# A minibinder against a TonB C-terminal domain-containing protein

Our target is a TonB C-terminal domain-containing protein from Gammaproteobacteria: MMKYSFAGLIGLFVISGCASTTTTAEYPNLPVTDNELAEAKWAELERFPARYPKQAVINSLEGCATVEYVITPDNQVQDISVVESTDTHFSAAAKDVVTNWKWSELPNNIVSEPVKTQTRFDFCMDKGNQACDTIEPEYSCPGEDIIYSRGMAR

We start from this 91-residue minibinder: NVPRVYFSYPMVKKPKSNKDFDKLLRKKEEKILDILEERGGGVLSDEQEDKFYLAMWRLEKEARETGNDEKFKKNFKKIMKKFGLEDEDDQ

In silico complex, binder last:
Amino acid sequence: MMKYSFAGLIGLFVISGCASTTTTAEYPNLPVTDNELAEAKWAELERFPARYPKQAVINSLEGCATVEYVITPDNQVQDISVVESTDTHFSAAAKDVVTNWKWSELPNNIVSEPVKTQTRFDFCMDKGNQACDTIEPEYSCPGEDIIYSRGMAR
Amino acid sequence: NVPRVYFSYPMVKKPKSNKDFDKLLRKKEEKILDILEERGGGVLSDEQEDKFYLAMWRLEKEARETGNDEKFKKNFKKIMKKFGLEDEDDQ
């Protein structure tokens, strides 16, 4: 008879249940407008890149993530979700940076109706030969609106 | 072997090639890594890292847009001082 009989029971439920990604979308029928944020009307939004995930930098892991999200006329970001990702660290970093852009500093009504868009985030390691801008990445994610993050380790 | 230090520097999309500035920027990036390596890494909290790398991204972006390398060098020193990353030789 031992105190270990039940750690698995409780730990399993807590760990597995905490990673919920709600799928209750406010705007389920909006089509994606690719490259929306590249338009001049968004020029005041500083789209700084995602932080390279620390574990990925340490392991020299490269990859990408594409996230989609809805921008409202009052500059709320809603319905953020992962379209595709090569690693959950990259999709987490991508979602985090989109929410951290300074949406509240923008004027209202840049769009007159909610707009769904997507952004691709690429993560590349600077390996001395400066391969981050090469044209043949080993990873592929959808989207033409690409933001890059660079990692270096030594 | 696990790297001792790392640099998670955001990339600025380059509008055109500028090899002289690229060399200057690389020299400053290597200085950051040298300082982190000398101090065993982890000298900034996660919040300080976010602010530091945002400041560096803005600095690079401004320098590429204006072409003002001297302002870049001056402001790089200010950022390093603000975040406690000065080399003792720069006192």

The site centres on the target strand from D145 to R154, flanked by the E46 to Y52 loop, a helix carrying K54, V57 and I58, and the stretch from D126 to D133. The binder pairs its own strand with the target's, and its two helices supply salt bridges and hydrophobic contacts.

Every structure and binding outcome here is computed; none is measured. Each mutant is built on the best design so far, the baseline, and compared with it. Substitutions are always in the binder.

## The strand and the helices beside it

We begin with R4W and E60W. R4, on the binder's strand, makes a backbone hydrogen bond with target R154, while E60, on helix 2, only grazes target R150. The mutant ranks level with the baseline, which we keep. The pose shifts, W4 bonds to the backbone of target M152 instead, and W60 finds no lasting partner. Neither large ring appears to add useful surface.

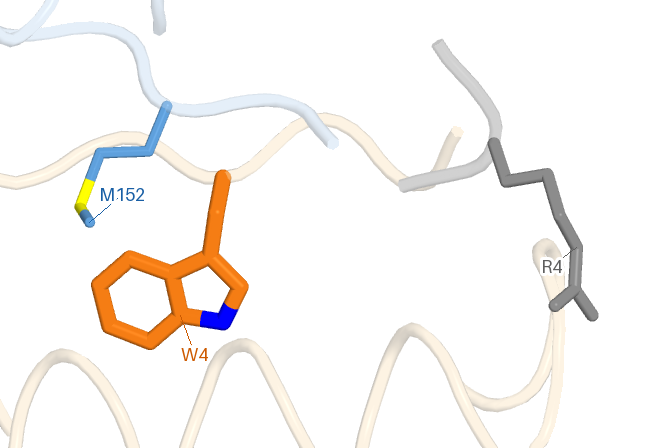
R4W near target M152, with the old binder overlaid on the new pose, the old side chain gray, the new one orange and target residues blue. These views use one predicted model apiece and draw its polar contacts as dashes; the description keeps to bonds found in a majority of the models.

Y6F removes the hydroxyl from a strand residue that rests against target K54, V57 and A153. The modelled interaction is essentially unchanged. F6 gives up those contacts and just brushes target R150, suggesting that the tyrosine's packing is dispensable.

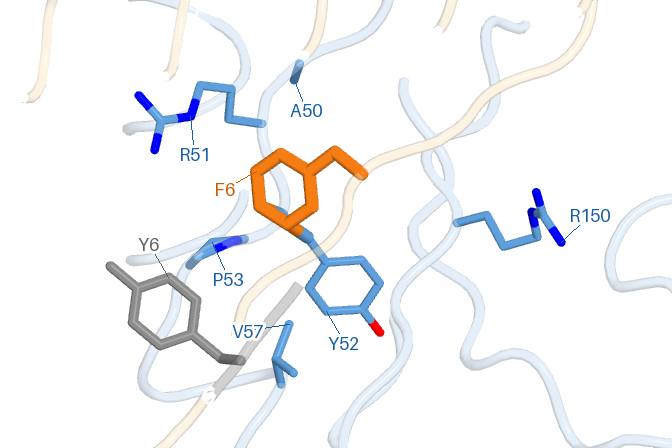
Y6F with target A50 to P53, V57 and R150, the old binder overlaid on the new pose.

On helix 1, we combine E29Q and D34K. E29 forms a salt bridge with target R150 but sits near the like charge of target D126; D34 bridges to target R154. Again the ranking holds. Q29 lies against target M152, and K34 hardly reaches R154. Relief from repulsion may offset the lost bridges, and binder E30 and E37 still attend to R154.

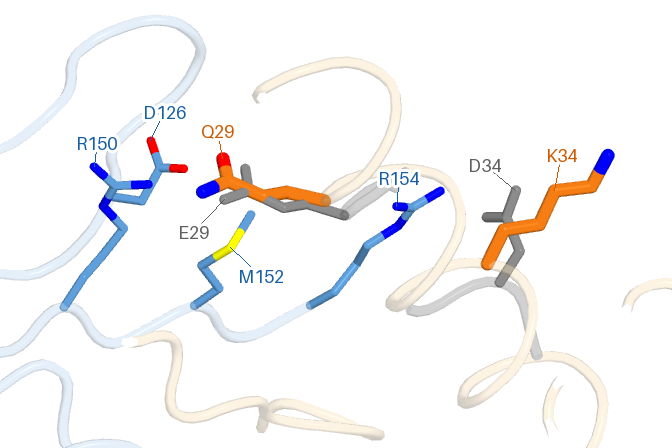
E29Q and D34K with target D126, R150, M152 and R154.

R26Y replaces the helix 1 arginine that pairs with target D126. This makes no appreciable difference to the rank. The tyrosine settles against target K127, G128 and M152, plausibly trading a charge pair for packing of similar worth.

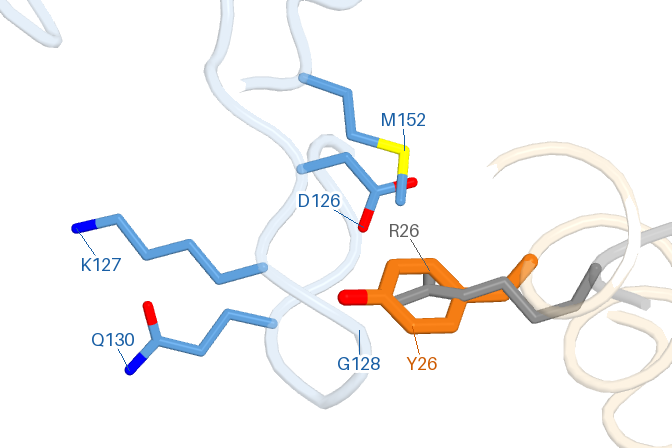
R26Y with target D126, K127, G128 and M152.

Next come V5Q and R58N. On the strand, V5 meets target R154 through both a backbone hydrogen bond and packing; on helix 2, R58 forms a salt bridge with target E46. The modelled interaction gets weaker, so we stay with the starting design. Q5 keeps only the backbone bond, and N58 has no consistent contact. Either loss could be responsible.

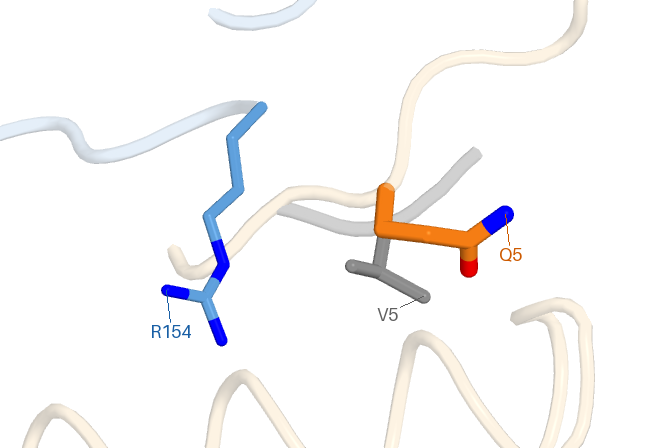
V5Q beside target R154.

## Around the target's E46 to Y52 loop

Consider P10A with E49Q. P10, just past the binder's strand, skims target P49 and R150, and E49, on helix 2, bridges to target R51 and K54. The mutant ranks alongside the baseline. A10 nestles against target P49 and S149, while Q49 all but lets go of its partners. New contacts elsewhere, including a bridge from binder E60 to target R150, may compensate.

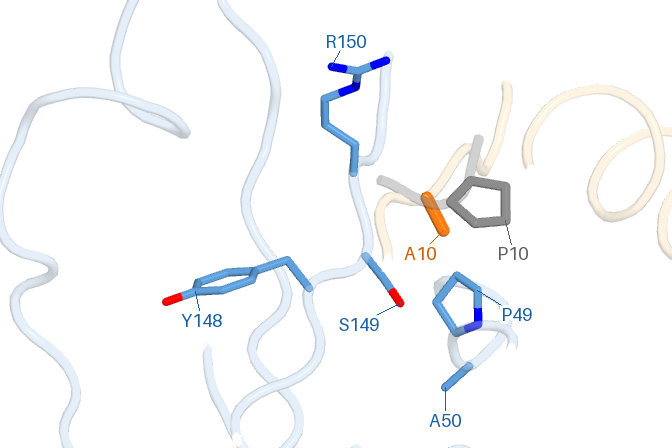
P10A with target P49, A50, Y148, S149 and R150.

W57Y shrinks the helix 2 ring that lies across target E46, F48 and P49. Predicted binding stays about where it was. Tyrosine reaches the same residues, so a smaller aromatic seems able to cover this patch.

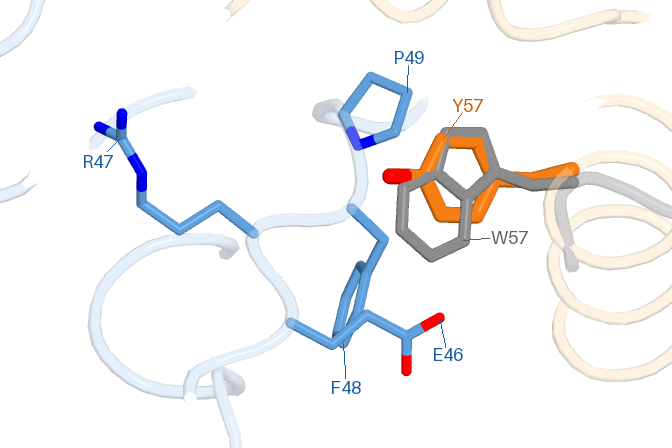
W57Y against target E46 to P49.

Now we pair Y6P with D50W, altering the strand tyrosine beside target K54, V57 and A153 and a helix 2 aspartate that bridges to target R51. The ranking is much the same. In a shifted pose, P6 has no stable contact, while W50 leans on target F48 and R51, and binder D46 takes up a bridge to R51. Proline usually suits strands poorly, so the rearrangement may be masking a cost.

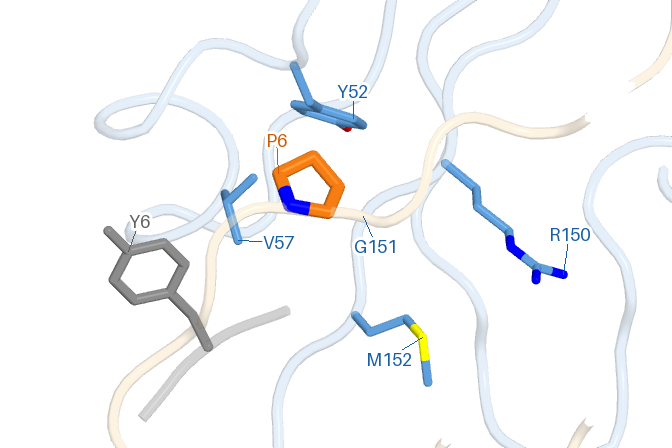
Y6P with target Y52, V57 and R150 to M152, the old binder overlaid on the new pose.

## Along the paired strands

P3A trims the proline just before the binder's strand, which touches target I58, A153 and R154. The modelled interaction is neither stronger nor weaker. Alanine makes no regular contact, so this packing probably contributes little.

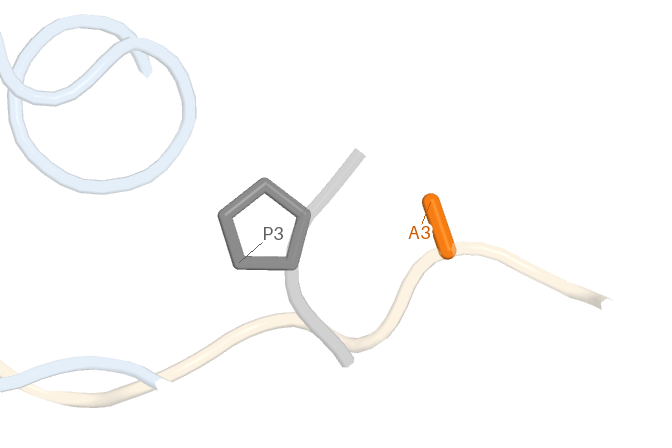
P3A, with the old binder overlaid on the new pose and no target residue near enough to draw.

F7I and Y9L turn two strand aromatics into aliphatic residues. F7 makes a backbone hydrogen bond with target M152; Y9 makes one with target R150 and also lies against that residue. This mutant ranks higher and becomes the baseline. Both backbone bonds remain, and L9 now touches M152 as well as R150. Leucine may fit more snugly there, and β-branched isoleucine favors strands, but we cannot divide the credit.

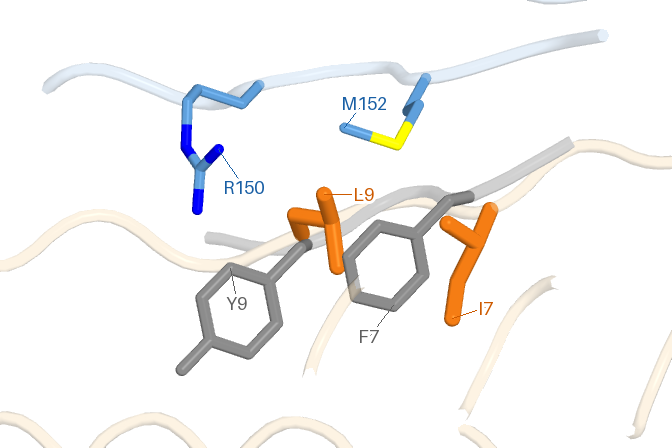
F7I and Y9L with target R150 and M152.

## The helical contacts

With I7 and L9 in place, D50S removes the helix 2 charge that pairs with target R51. The rank holds steady. Serine hydrogen-bonds to R51 instead, which appears sufficient with binder E49 still nearby.

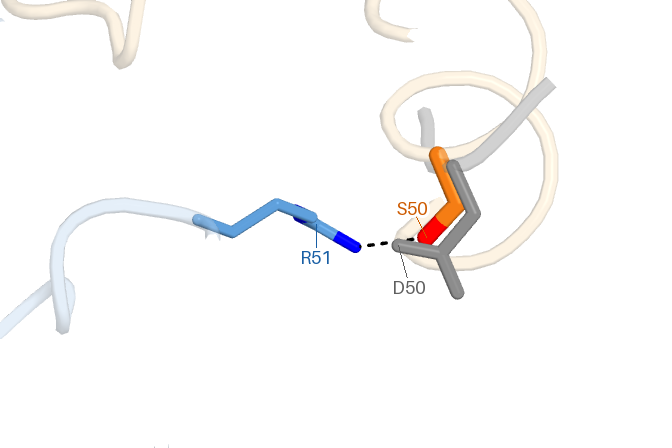
D50S beside target R51.

R58N, this time alone, replaces the arginine bridging to target E46. The mutant ranks lower, and we keep R58. Short, neutral asparagine scarcely reaches the glutamate, so the lost salt bridge is the likely cause. That could also account for the earlier drop alongside V5Q, though it does not show that V5Q is harmless.

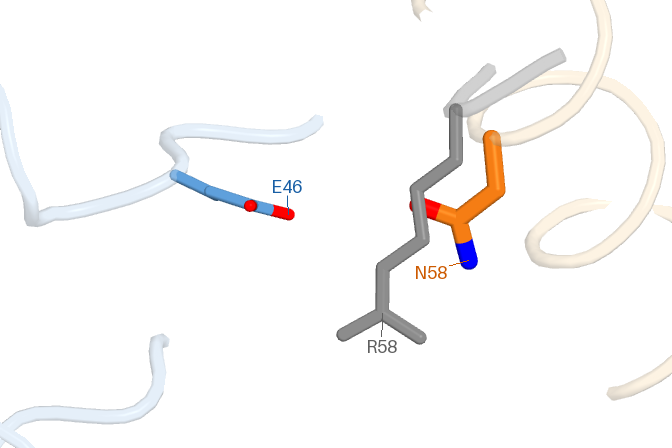
R58N beside target E46.

L33M changes a helix 1 leucine resting on target M152 and R154. We see no real change in the modelled interaction. Methionine keeps both contacts and adds target A153, suggesting that either hydrophobic side chain serves.

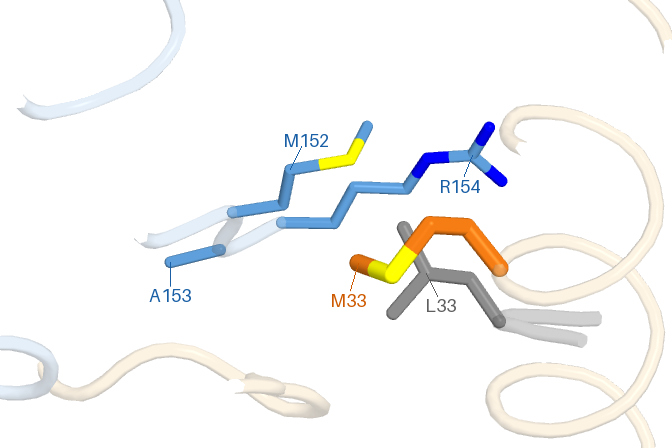
L33M with target M152, A153 and R154.

## The flanks of the site

S17R alters a binder loop residue that has no persistent contact with the target. The modelled interaction gets stronger, and we carry this substitution forward. R17 forms a salt bridge with target D133. Its length and positive charge probably let it reach an acidic partner that serine cannot use.

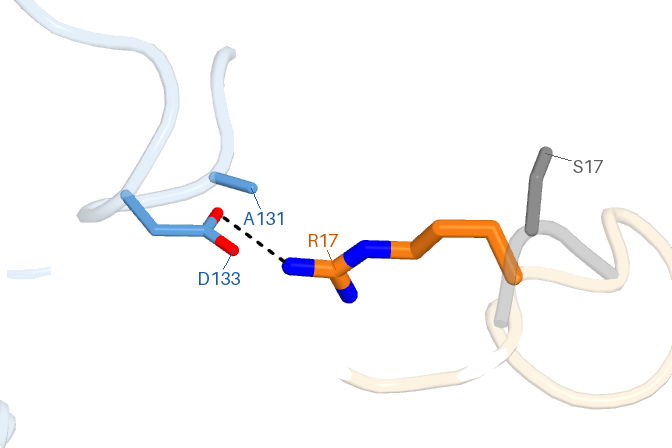
S17R with target A131 and D133.

On that baseline we make E30I and W57F. E30, on helix 1, bridges to target R154, and W57 now covers target E46 through P49. The mutant ranks lower, so neither substitution stays. I30 retains only a glancing contact with R154, and F57 misses target R47. Tyrosine's earlier tolerance at 57 casts some suspicion on the lost bridge, but phenylalanine is a different residue on a different baseline, and either change may matter.

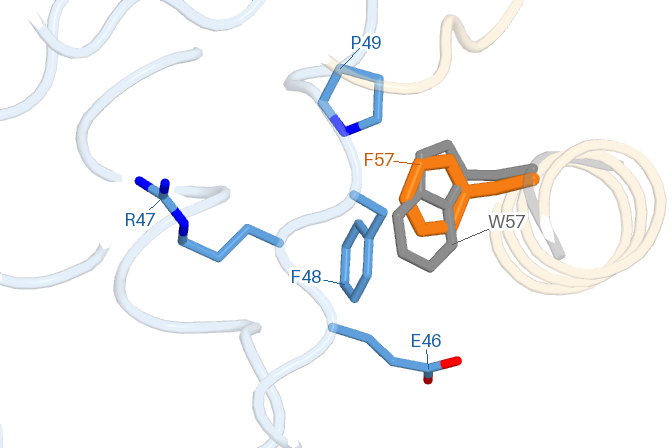
W57F against target E46 to P49.

## The interface as a whole

The best design carries F7I, Y9L and S17R. It ranks far higher than the start, and its interface is predicted with confidence.

Its sequence is: NVPRVYISLPMVKKPKRNKDFDKLLRKKEEKILDILEERGGGVLSDEQEDKFYLAMWRLEKEARETGNDEKFKKNFKKIMKKFGLEDEDDQ

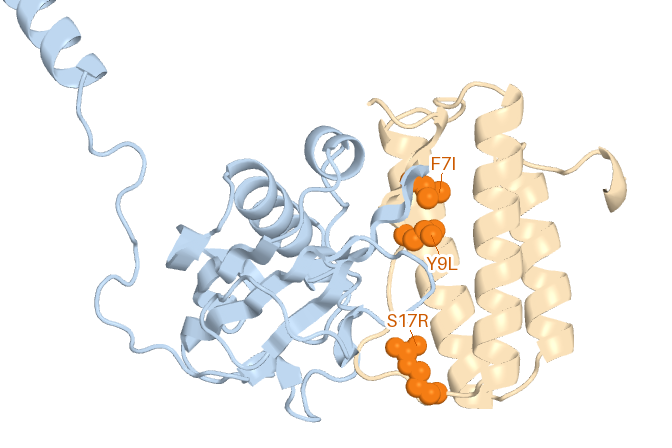
The whole final complex, with the target pale blue, the binder pale orange and side chains that differ from the start as orange spheres.

So what does this target want? The predictions favor a binder strand whose backbone pairs with target R150, M152 and R154, with isoleucine at 7 and leucine at 9 preferred, as a pair, over the original aromatics. They also favor long, positive side chains at both flanks: binder R58 for target E46, and binder R17 for target D133.

Between these, the modelled interface accepts tryptophan or tyrosine at binder 57, over target F48 and P49, and leucine or methionine at 33, against target M152. Acidic binder residues face target R51, R150 and R154, though several can be replaced without a predicted cost. Binder positions 3, 6, 26 and 50 also look forgiving.

The predictions argue against a short, neutral residue at 58 and against combining E30I with W57F, and they leave V5Q in doubt. Extra bulk offers no evident gain either: the mutants with tryptophan at binder 4 and 60, or at 50, shift the pose without ranking higher.